Minibinder design review: a Flavobacterium TonB C-terminal domain-containing protein

Target sequence: MRLLQITLFIFFSINTMAQGSLEDRFAVPQPVNNENKTNINTVYPYKDVDIYPYYNDGIEEFYTIFNKKLWVPSGVRKKANLISIYIHFIVEKDGRLSNIDSNVSGINARVSEGLKEEIIKAMKKMPNWVPGKVNGDLVRVKVVIPYYLTIRKRD

Starting binder: MNPDFDVGGLDAKEFLELLEESSIEELKKYISEFEEILENLEDYPYDIVKKKYRYLLEEIKKRLEELEQ

Here is the predicted structure of the unmutated complex.
């Protein structure tokens, strides 16, 4: 038994550990506003930044380029009229896009896996973004881009 | 020809053609989907994306109204 861990809650600081435990709800919120820490690991939601990351030529041009780079597998074209997609990625402090993933709804899981792979391939071809900032410091920011894909089932 | 309003895989003409081929039930589903998207975008920083989704939603609703008259 260890309250050590509790006292390590001193990570809580100098102390204190286990941020999720017990009495530390007062103590530590986490953060520590320590720029080095934010620079290393923290990924901010866009609502917590002072300056959002952005695509230099504007989000409209981002969509235009992405539309041209996305290859839609034929299985997708046969299955649905409207596919709702959320593309998730991190804009890194140097503007690279990382941790690219997507949520796809409106089609079954097997077909959606192929589309998700193509989304990742297309996103990897996208130019860098301008990173976001908190208190003047470049930070990692999570971005979500909504995208719809419509398939006409015509003769 | 510019700017491209397309926040998805179809341009505006192709989107409207899709709506012409859509049933009342499909249009109601599209409305529900786009309303959910717009809820998720309430505080979204890229305002032009919200504007485009609002525009598309208006077109879907307009088509539904045409069919229900």
């Amino acid at each position: 038994m260890r309250l050590l861990q509790i006292t390590l809650f001193i990570f809580f600081s100098i102390n204190t550990m286990a941020q999720g435990s017990l009495e530390d709800r007062f103590a530590v919120p986490q953060p520590v506003n320590n720029e080095n820490k934010t620079n290393i690991n923290t990924v901010y939601p866009y609502k917590d930044v002072d300056i959002y990351p952005y695509y230099n030529d504007g989000i409209e041009e981002f969509y235009t380029i992405f539309n041209k780079k996305l290859w839609v597998p034929s299985g997708v074209r046969k299955k649905a009229n409207l596919i709702s997609i959320y593309i998730h990625f991190i804009v890194e402090k140097d503007g690279r896009l990382s941790n690219i993933d997507s949520n796809v709804s409106g089609i079954n899981a097997r077909v959606s896996e192929g589309l998700k792979e193509e989304i990742i391939k297309a996103m990897k071809k996208m130019p860098n973004w301008v990173p976001g900032k908190v208190n003047g410091d470049l930070v990692r920011v999570k971005v979500v881009i909504p995208y719809y894909l419509t398939i006409r089932k015509r003769d | 020809m510019n700017p491209d309003f397309d926040v998805g895989g179809l341009d505006a003409k192709e989107f409207l053609e899709l709506l012409e081929e859509s049933s009342i039930e499909e249009l109601k589903k599209y409305i529900s989907e786009f309303e959910e998207i717009l809820e998720n975008l309430e505080d979204y920083p890229y305002d032009i994306v919200k504007k485009k989704y609002r525009y598309l939603l208006e077109e879907i609703k307009k088509r539904l109204e045409e069919l229900e008259q």

The site centred on the target strand from Val143 to Ile151, flanked by Asn81 to Tyr86 and a helix bearing Glu60, Tyr63 and Asn67. The 69-residue binder began with its N-terminal loop paired against that strand, helices 1 and 2 reaching target Arg152 and Leu82, and a later loop and helix 3 around target Pro146. Every structure and outcome here was computed by prediction, and none was measured.

Mutant 1. Set against the starting design, P3D+V7F+D43I was predicted to bind far more weakly. Binder Val7 had rested on target Tyr63 and Tyr148, but the larger Phe7 found no stable partner, perhaps for lack of room. Asp3 lost proline's faint contact with target Glu60, and Ile43 lacked aspartate's backbone hydrogen bond to target Tyr46. The start remained the running best.

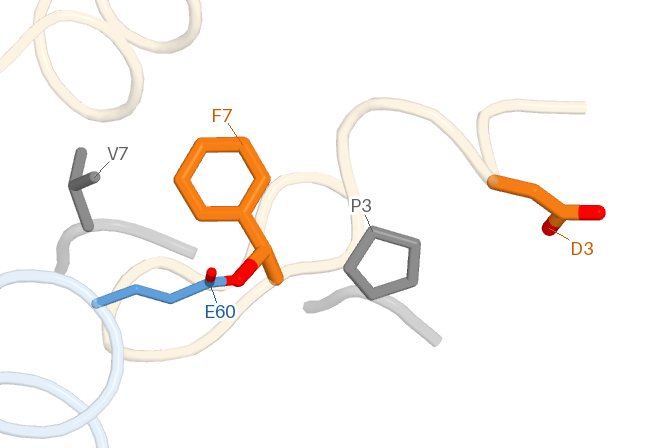
V7F and P3D near target Glu60, with the old binder laid onto the new pose; old side chains are gray, new ones orange and target residues blue. Here and below, any dashes link polar atoms that lie close in one sampled model; the discussion ignores those that don't recur across predictions.

Mutant 2. For L41M+Y44M+Y46A, the predicted verdict was a severely impaired binder. No reliable placement emerged, so the new contacts were unknown. Binder Leu41 and Tyr44 had covered target Pro146, while binder Tyr46 had touched target Trp129 and hydrogen-bonded to the Pro53 backbone. Removing both rings may have stripped too much hydrophobic surface.

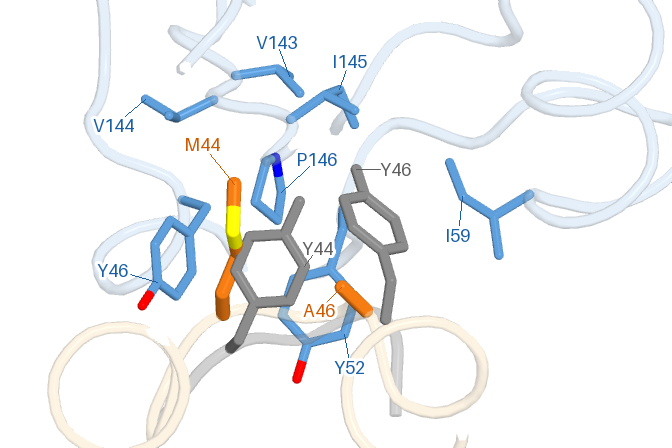
Y44M and Y46A laid onto the earlier design's pose, near target Tyr46, Ile59 and Val143 to Pro146.

Mutant 3. With G9F+E21Y+P45V, modelled binding dropped. Binder Gly9 had hydrogen-bonded to target Tyr147 and Tyr148; in a shifted pose, binder Leu10 took over those bonds and Phe9 lay against Tyr148. The strand pairing apparently slipped by a residue. Tyr21 gave up glutamate's salt bridge to target Arg152, and Val45 only grazed target Tyr46, where proline had met both it and Tyr52.

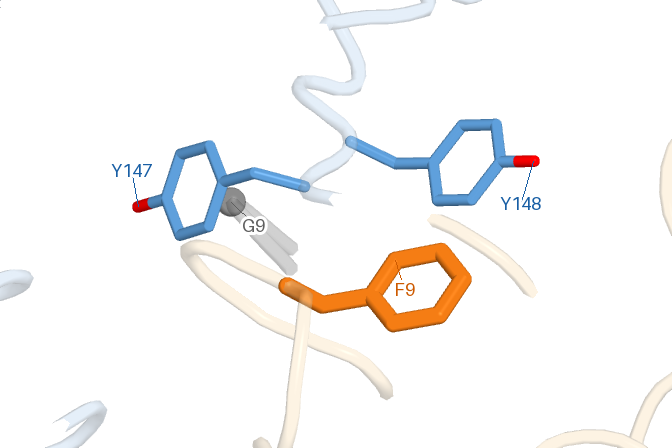
G9F beside target Tyr147 and Tyr148, with the old binder laid onto the new pose.

Mutant 4. Versus the running best, V7I+Y44K+K52S was expected to be a much weaker binder. The model could not place it with confidence. Binder Lys52 had no lasting target contact, whereas Val7 had met target Tyr63 and Tyr148, and Tyr44 had met Val144 and Pro146. Disturbing both patches together may have been the cost.

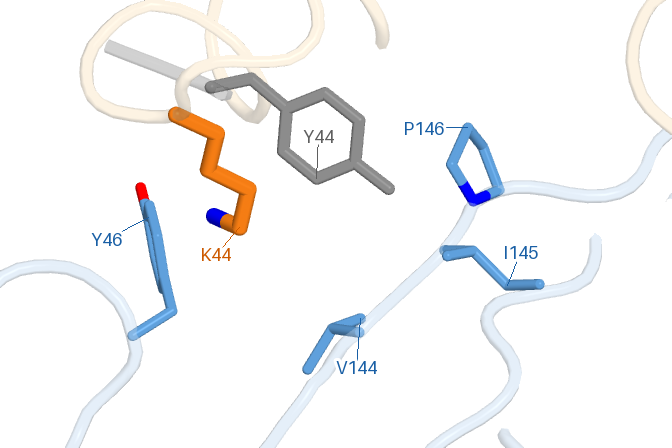
Y44K near target Tyr46, Val144, Ile145 and Pro146.

Mutant 5. Compared with the running best, E33D+N40F+Y46W showed superior predicted binding. In helix 2, Phe40 replaced asparagine's hydrogen bond to target Tyr86 with nonpolar contact on Tyr86 and Val144. Binder Trp46 left tyrosine's partners for target Ile59, Val143 and Ile145, and Asp33 met Ser84 instead of Leu82 as the pose moved. Larger rings plausibly suited these hydrophobic surfaces, though no mutation was tested alone. All three were carried forward.

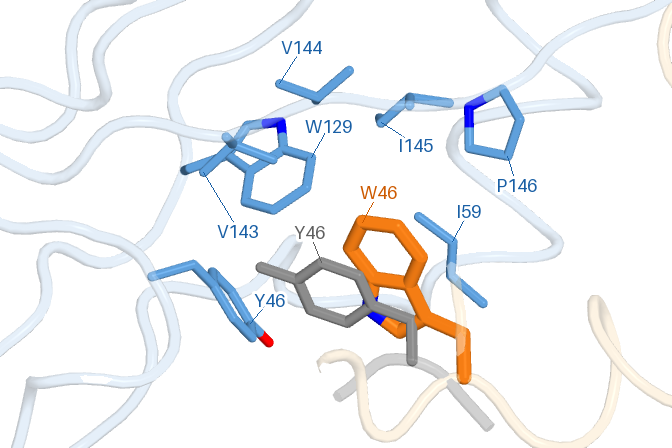
Y46W among target Ile59, Trp129, Val143 and Ile145.

Mutant 6. F5L+E17A+L18Y was judged an equivalent binder in the prediction. Ala17 lost glutamate's salt bridge to target Arg152. Binder Tyr18 reached that arginine and kept Asn81 and Leu82, but left Ala80 and Thr150, while Leu5 merely brushed target Glu60. Gains and losses may have cancelled in the altered pose, and the running best stood.

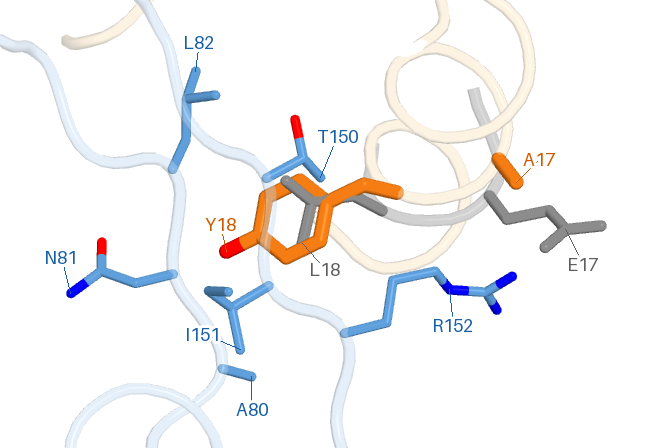
L18Y and E17A near target Ala80 to Leu82 and Thr150 to Arg152.

Mutant 7. On trying L18N+F40M+L41I, predicted binding fell sharply. Binder Leu18 had nestled among target Ala80, Asn81, Leu82 and Thr150; polar Asn18 touched only Arg152 in a shifted pose. Met40 still met target Tyr86 and Val144, and Ile41 still met Pro146. The vacated nonpolar patch was the most visible loss, although a poorer fit in helix 2 could also have contributed.

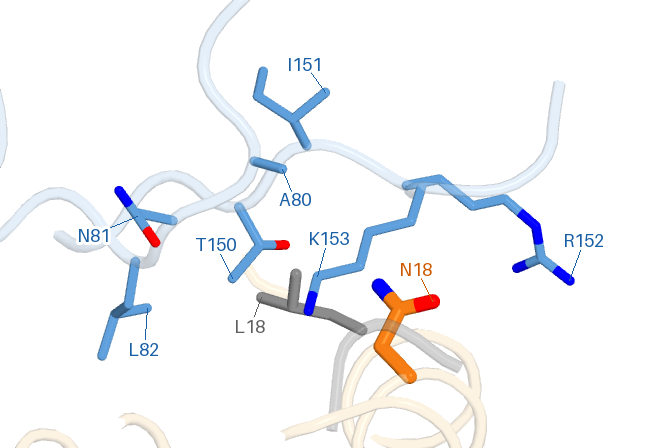
L18N with target Ala80 to Leu82 and Thr150 to Lys153.

Mutant 8. Relative to the running best, E14F+L18F+L56I was probably the weaker binder in the model. Phe14 spread from target Arg152 onto Thr150 and Ile151, but Phe18 retained only Leu82, and Ile56 lost leucine's hold on Tyr148. The pose moved, binder Phe15 also left target Tyr148, and the Glu17 salt bridge to Arg152 broke. The added aromatic contact apparently did not repay these losses.

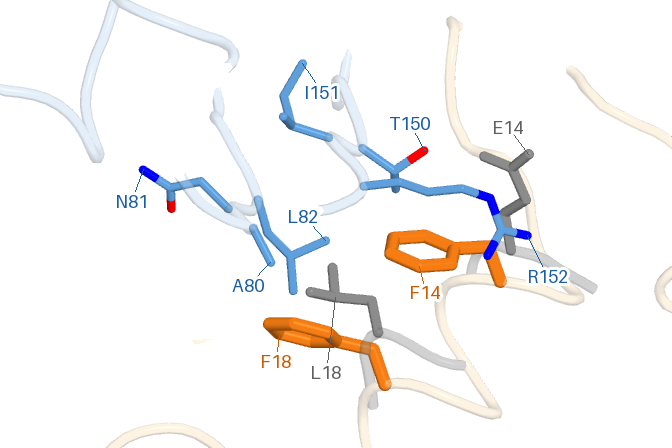
L18F and E14F near target Leu82, Thr150, Ile151 and Arg152.

Mutant 9. Against the running best, E20K+Y44M+P45D was indistinguishable in predicted binding and was not kept. Met44 stayed on target Tyr46 without tyrosine's hydrogen bond to the Val144 backbone, suggesting that bond was dispensable here. Asp45 hydrogen-bonded to target Tyr46 and still met Tyr52. Binder position 20 remained off the interface, and Glu14 replaced Glu17 in the salt bridge to target Arg152.

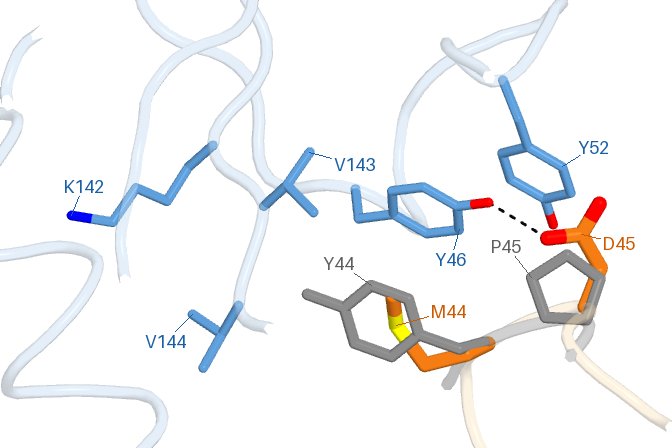
Y44M and P45D beside target Tyr46, Tyr52 and Val144.

Mutant 10. The computed verdict on I37Q+L41S+P45I was a greatly impaired binder. Its position on the target was too uncertain to read contacts from. Binder Ile37 had covered target Tyr86 and Pro146, Leu41 had shared Pro146, and Pro45 had met Tyr46 and Tyr52. Polar glutamine and serine probably made a poor cover for the hydrophobic surface around Pro146.

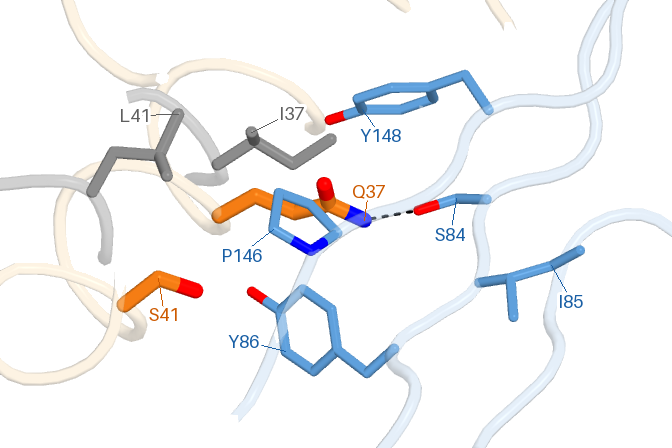
I37Q and L41S near target Tyr86, Pro146 and Tyr148.

Mutant 11. With V7P+E14D+Y44K, binding rose, per the model. Binder Val7 had by then only skimmed the target strand; Pro7 settled against Tyr63 and Tyr148 and made a backbone hydrogen bond with Tyr148. Proline's rigidity may have ordered the loop. Asp14 stayed on target Arg152, and Lys44 stayed on target Tyr46 without the bond to Val144, so Y44K, also in mutant 4, was acceptable in this setting. This became the running best.

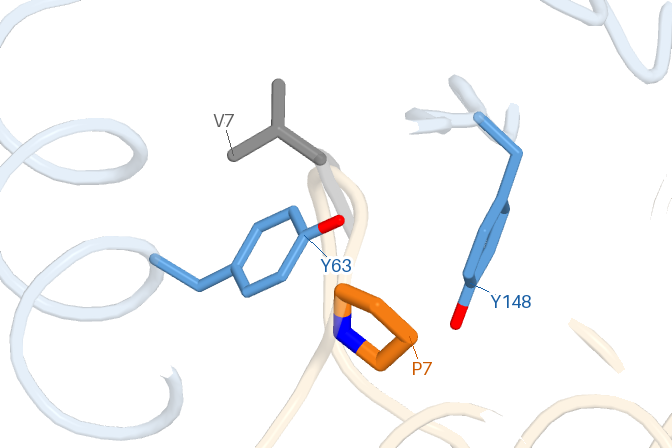
V7P against target Tyr63 and Tyr148, with the old binder laid onto the new pose.

Mutant 12. Versus the running best, L10G+L18V+I48K was predicted to be the stronger binder. Gly10 gave up most of leucine's contact with target Thr150, but neighbouring Gly9 gained a backbone hydrogen bond to that residue. Losing the side chain may have let the loop lie closer along the strand. Val18 kept all of leucine's partners, and Lys48 stayed against target Glu60, a suitable charge match although no salt bridge appeared. All three mutations were retained.

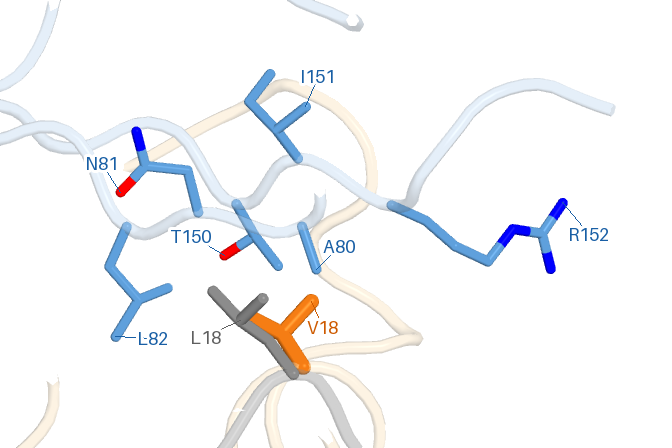
L18V among target Ala80, Asn81, Leu82 and Thr150.

Mutant 13. A12L+D14E+E26D could not be told apart from the running best in computed binding. Glu14 preserved aspartate's salt bridge to target Arg152, so either acid appeared to serve. The shorter Asp26 lost the bridge to target Lys79, and Leu12 lost alanine's slight contact with Thr150, both at no evident net cost. The running best was unchanged.

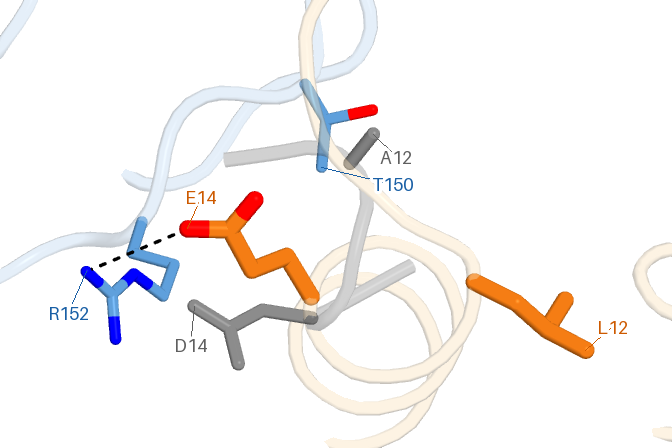
D14E and A12L near target Thr150 and Arg152.

Mutant 14. For D6N+F40L+Y53F, the prediction returned an equivalent binder, which was not adopted. Asn6 kept aspartate's hydrogen bonds to target Asn67 and Tyr148, and Leu40 covered Tyr86, Val144 and Pro146 as phenylalanine had. Phe53 remained on target Pro146 and Tyr148 but had no hydroxyl for the Tyr147 backbone. Nonpolar coverage seemed to matter more than that bond, or than having a ring at binder position 40.

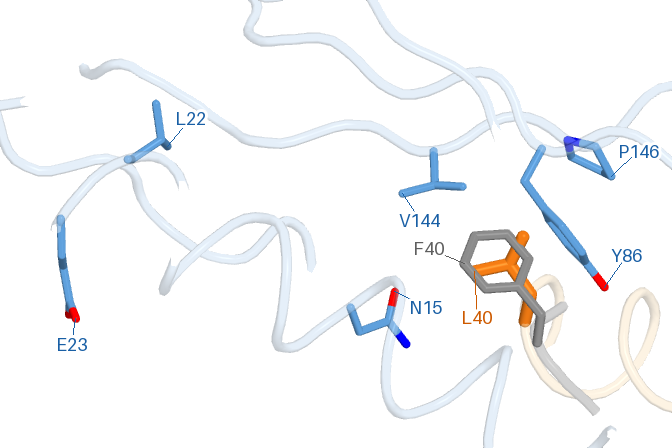
F40L beside target Tyr86, Val144 and Pro146.

Mutant 15. When F5Y+E21H+L56F was tried, predicted binding declined. Tyr5 kept target Glu60 and Tyr63, and Phe56 kept Tyr148, while His21 lost glutamate's contact with Ala80. Binder Tyr53 also lost its hydrogen bond to target Tyr147, but mutant 14 had tolerated that. The contacts did not clearly explain the decline.

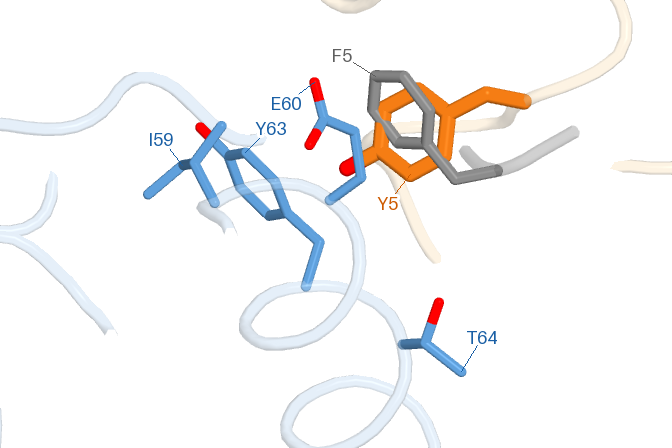
F5Y near target Ile59, Glu60, Tyr63 and Thr64.

Mutant 16. Next to the running best, P7M+D11L+L41F was expected to bind far less well. Binder Asp11 had formed a salt bridge with target Arg77 and hydrogen-bonded to the Thr150 and Arg152 backbones; Leu11 kept only a bond to Thr150. Binder Gly9 lost its pairing with Thr150 too. Met7 and Phe41 retained their predecessors' partners, so removing an acid from this basic patch was the likeliest cause, though it was not isolated.

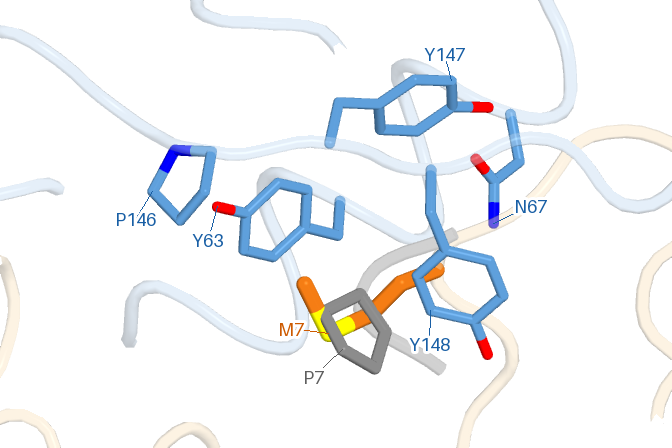
P7M near target Tyr63, Asn67 and Tyr148.

Mutant 17. Measured against the running best in the model, F5M+G8I+Y53W was inferior in predicted binding. Ile8 added contact with target Tyr63, Tyr147 and Tyr148, and Trp53 lay against Tyr147 instead of hydrogen-bonding to it. However, Met5 lost phenylalanine's contacts with target Glu60 and Tyr63, binder Asp6 lost its hydrogen bonds, and Pro7 left Tyr63. The added bulk may have displaced the start of the loop.

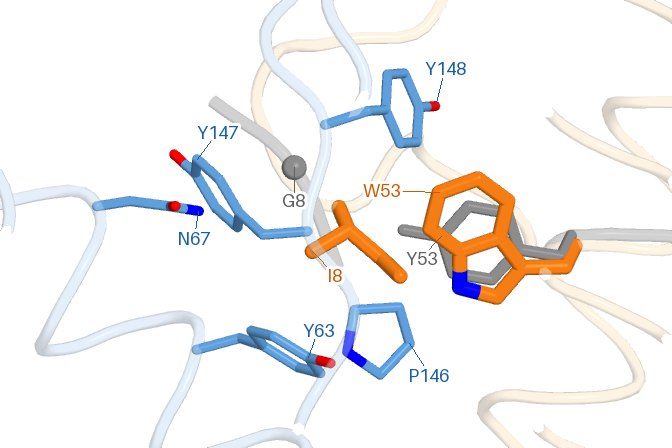
G8I and Y53W near target Tyr63, Asn67 and Pro146 to Tyr148.

The best design overall was mutant 12, which combined V7P+L10G+E14D+L18V+E33D+N40F+Y44K+Y46W+I48K. It was predicted to bind far better than the start, with a confidently modelled interface.

Final binder: MNPDFDPGGGDAKDFLEVLEESSIEELKKYISDFEEILEFLEDKPWDKVKKKYRYLLEEIKKRLEELEQ

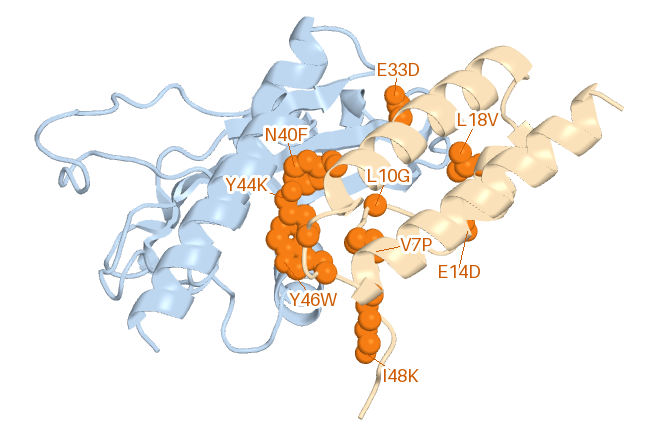
The whole final complex, with the target pale blue, the binder pale orange and side chains that differ from the start as orange spheres.

The predictions favored a slim binder loop paired with the target strand from Tyr147 to Thr150: Pro7 against target Tyr63 and Tyr148, then glycines at 8 to 10. Beyond it, they favored Asp11 facing target Arg77 and either acid at 14 facing Arg152. Mutants with bulky residues at binder position 8 or 9, or hydrophobic ones at 11 or 14, all fared worse.

They also favored hydrophobic cover along the strand: binder Ile37, Leu41 and Phe or Leu at 40 over target Tyr86, Val144 and Pro146; Trp46 against target Ile59 and Ile145; Tyr or Phe at 53, with Leu56, on target Tyr148; and a compact Val18 by target Leu82 and Thr150. Binder positions 44 and 45 tolerated charged residues once Phe40 and Trp46 were present. The changes to avoid were polar residues at 37 or 41, asparagine at 18, and replacing Leu41 or Leu56, which always accompanied weaker predicted binding. Because the mutations came in threes, each of these preferences remained an inference.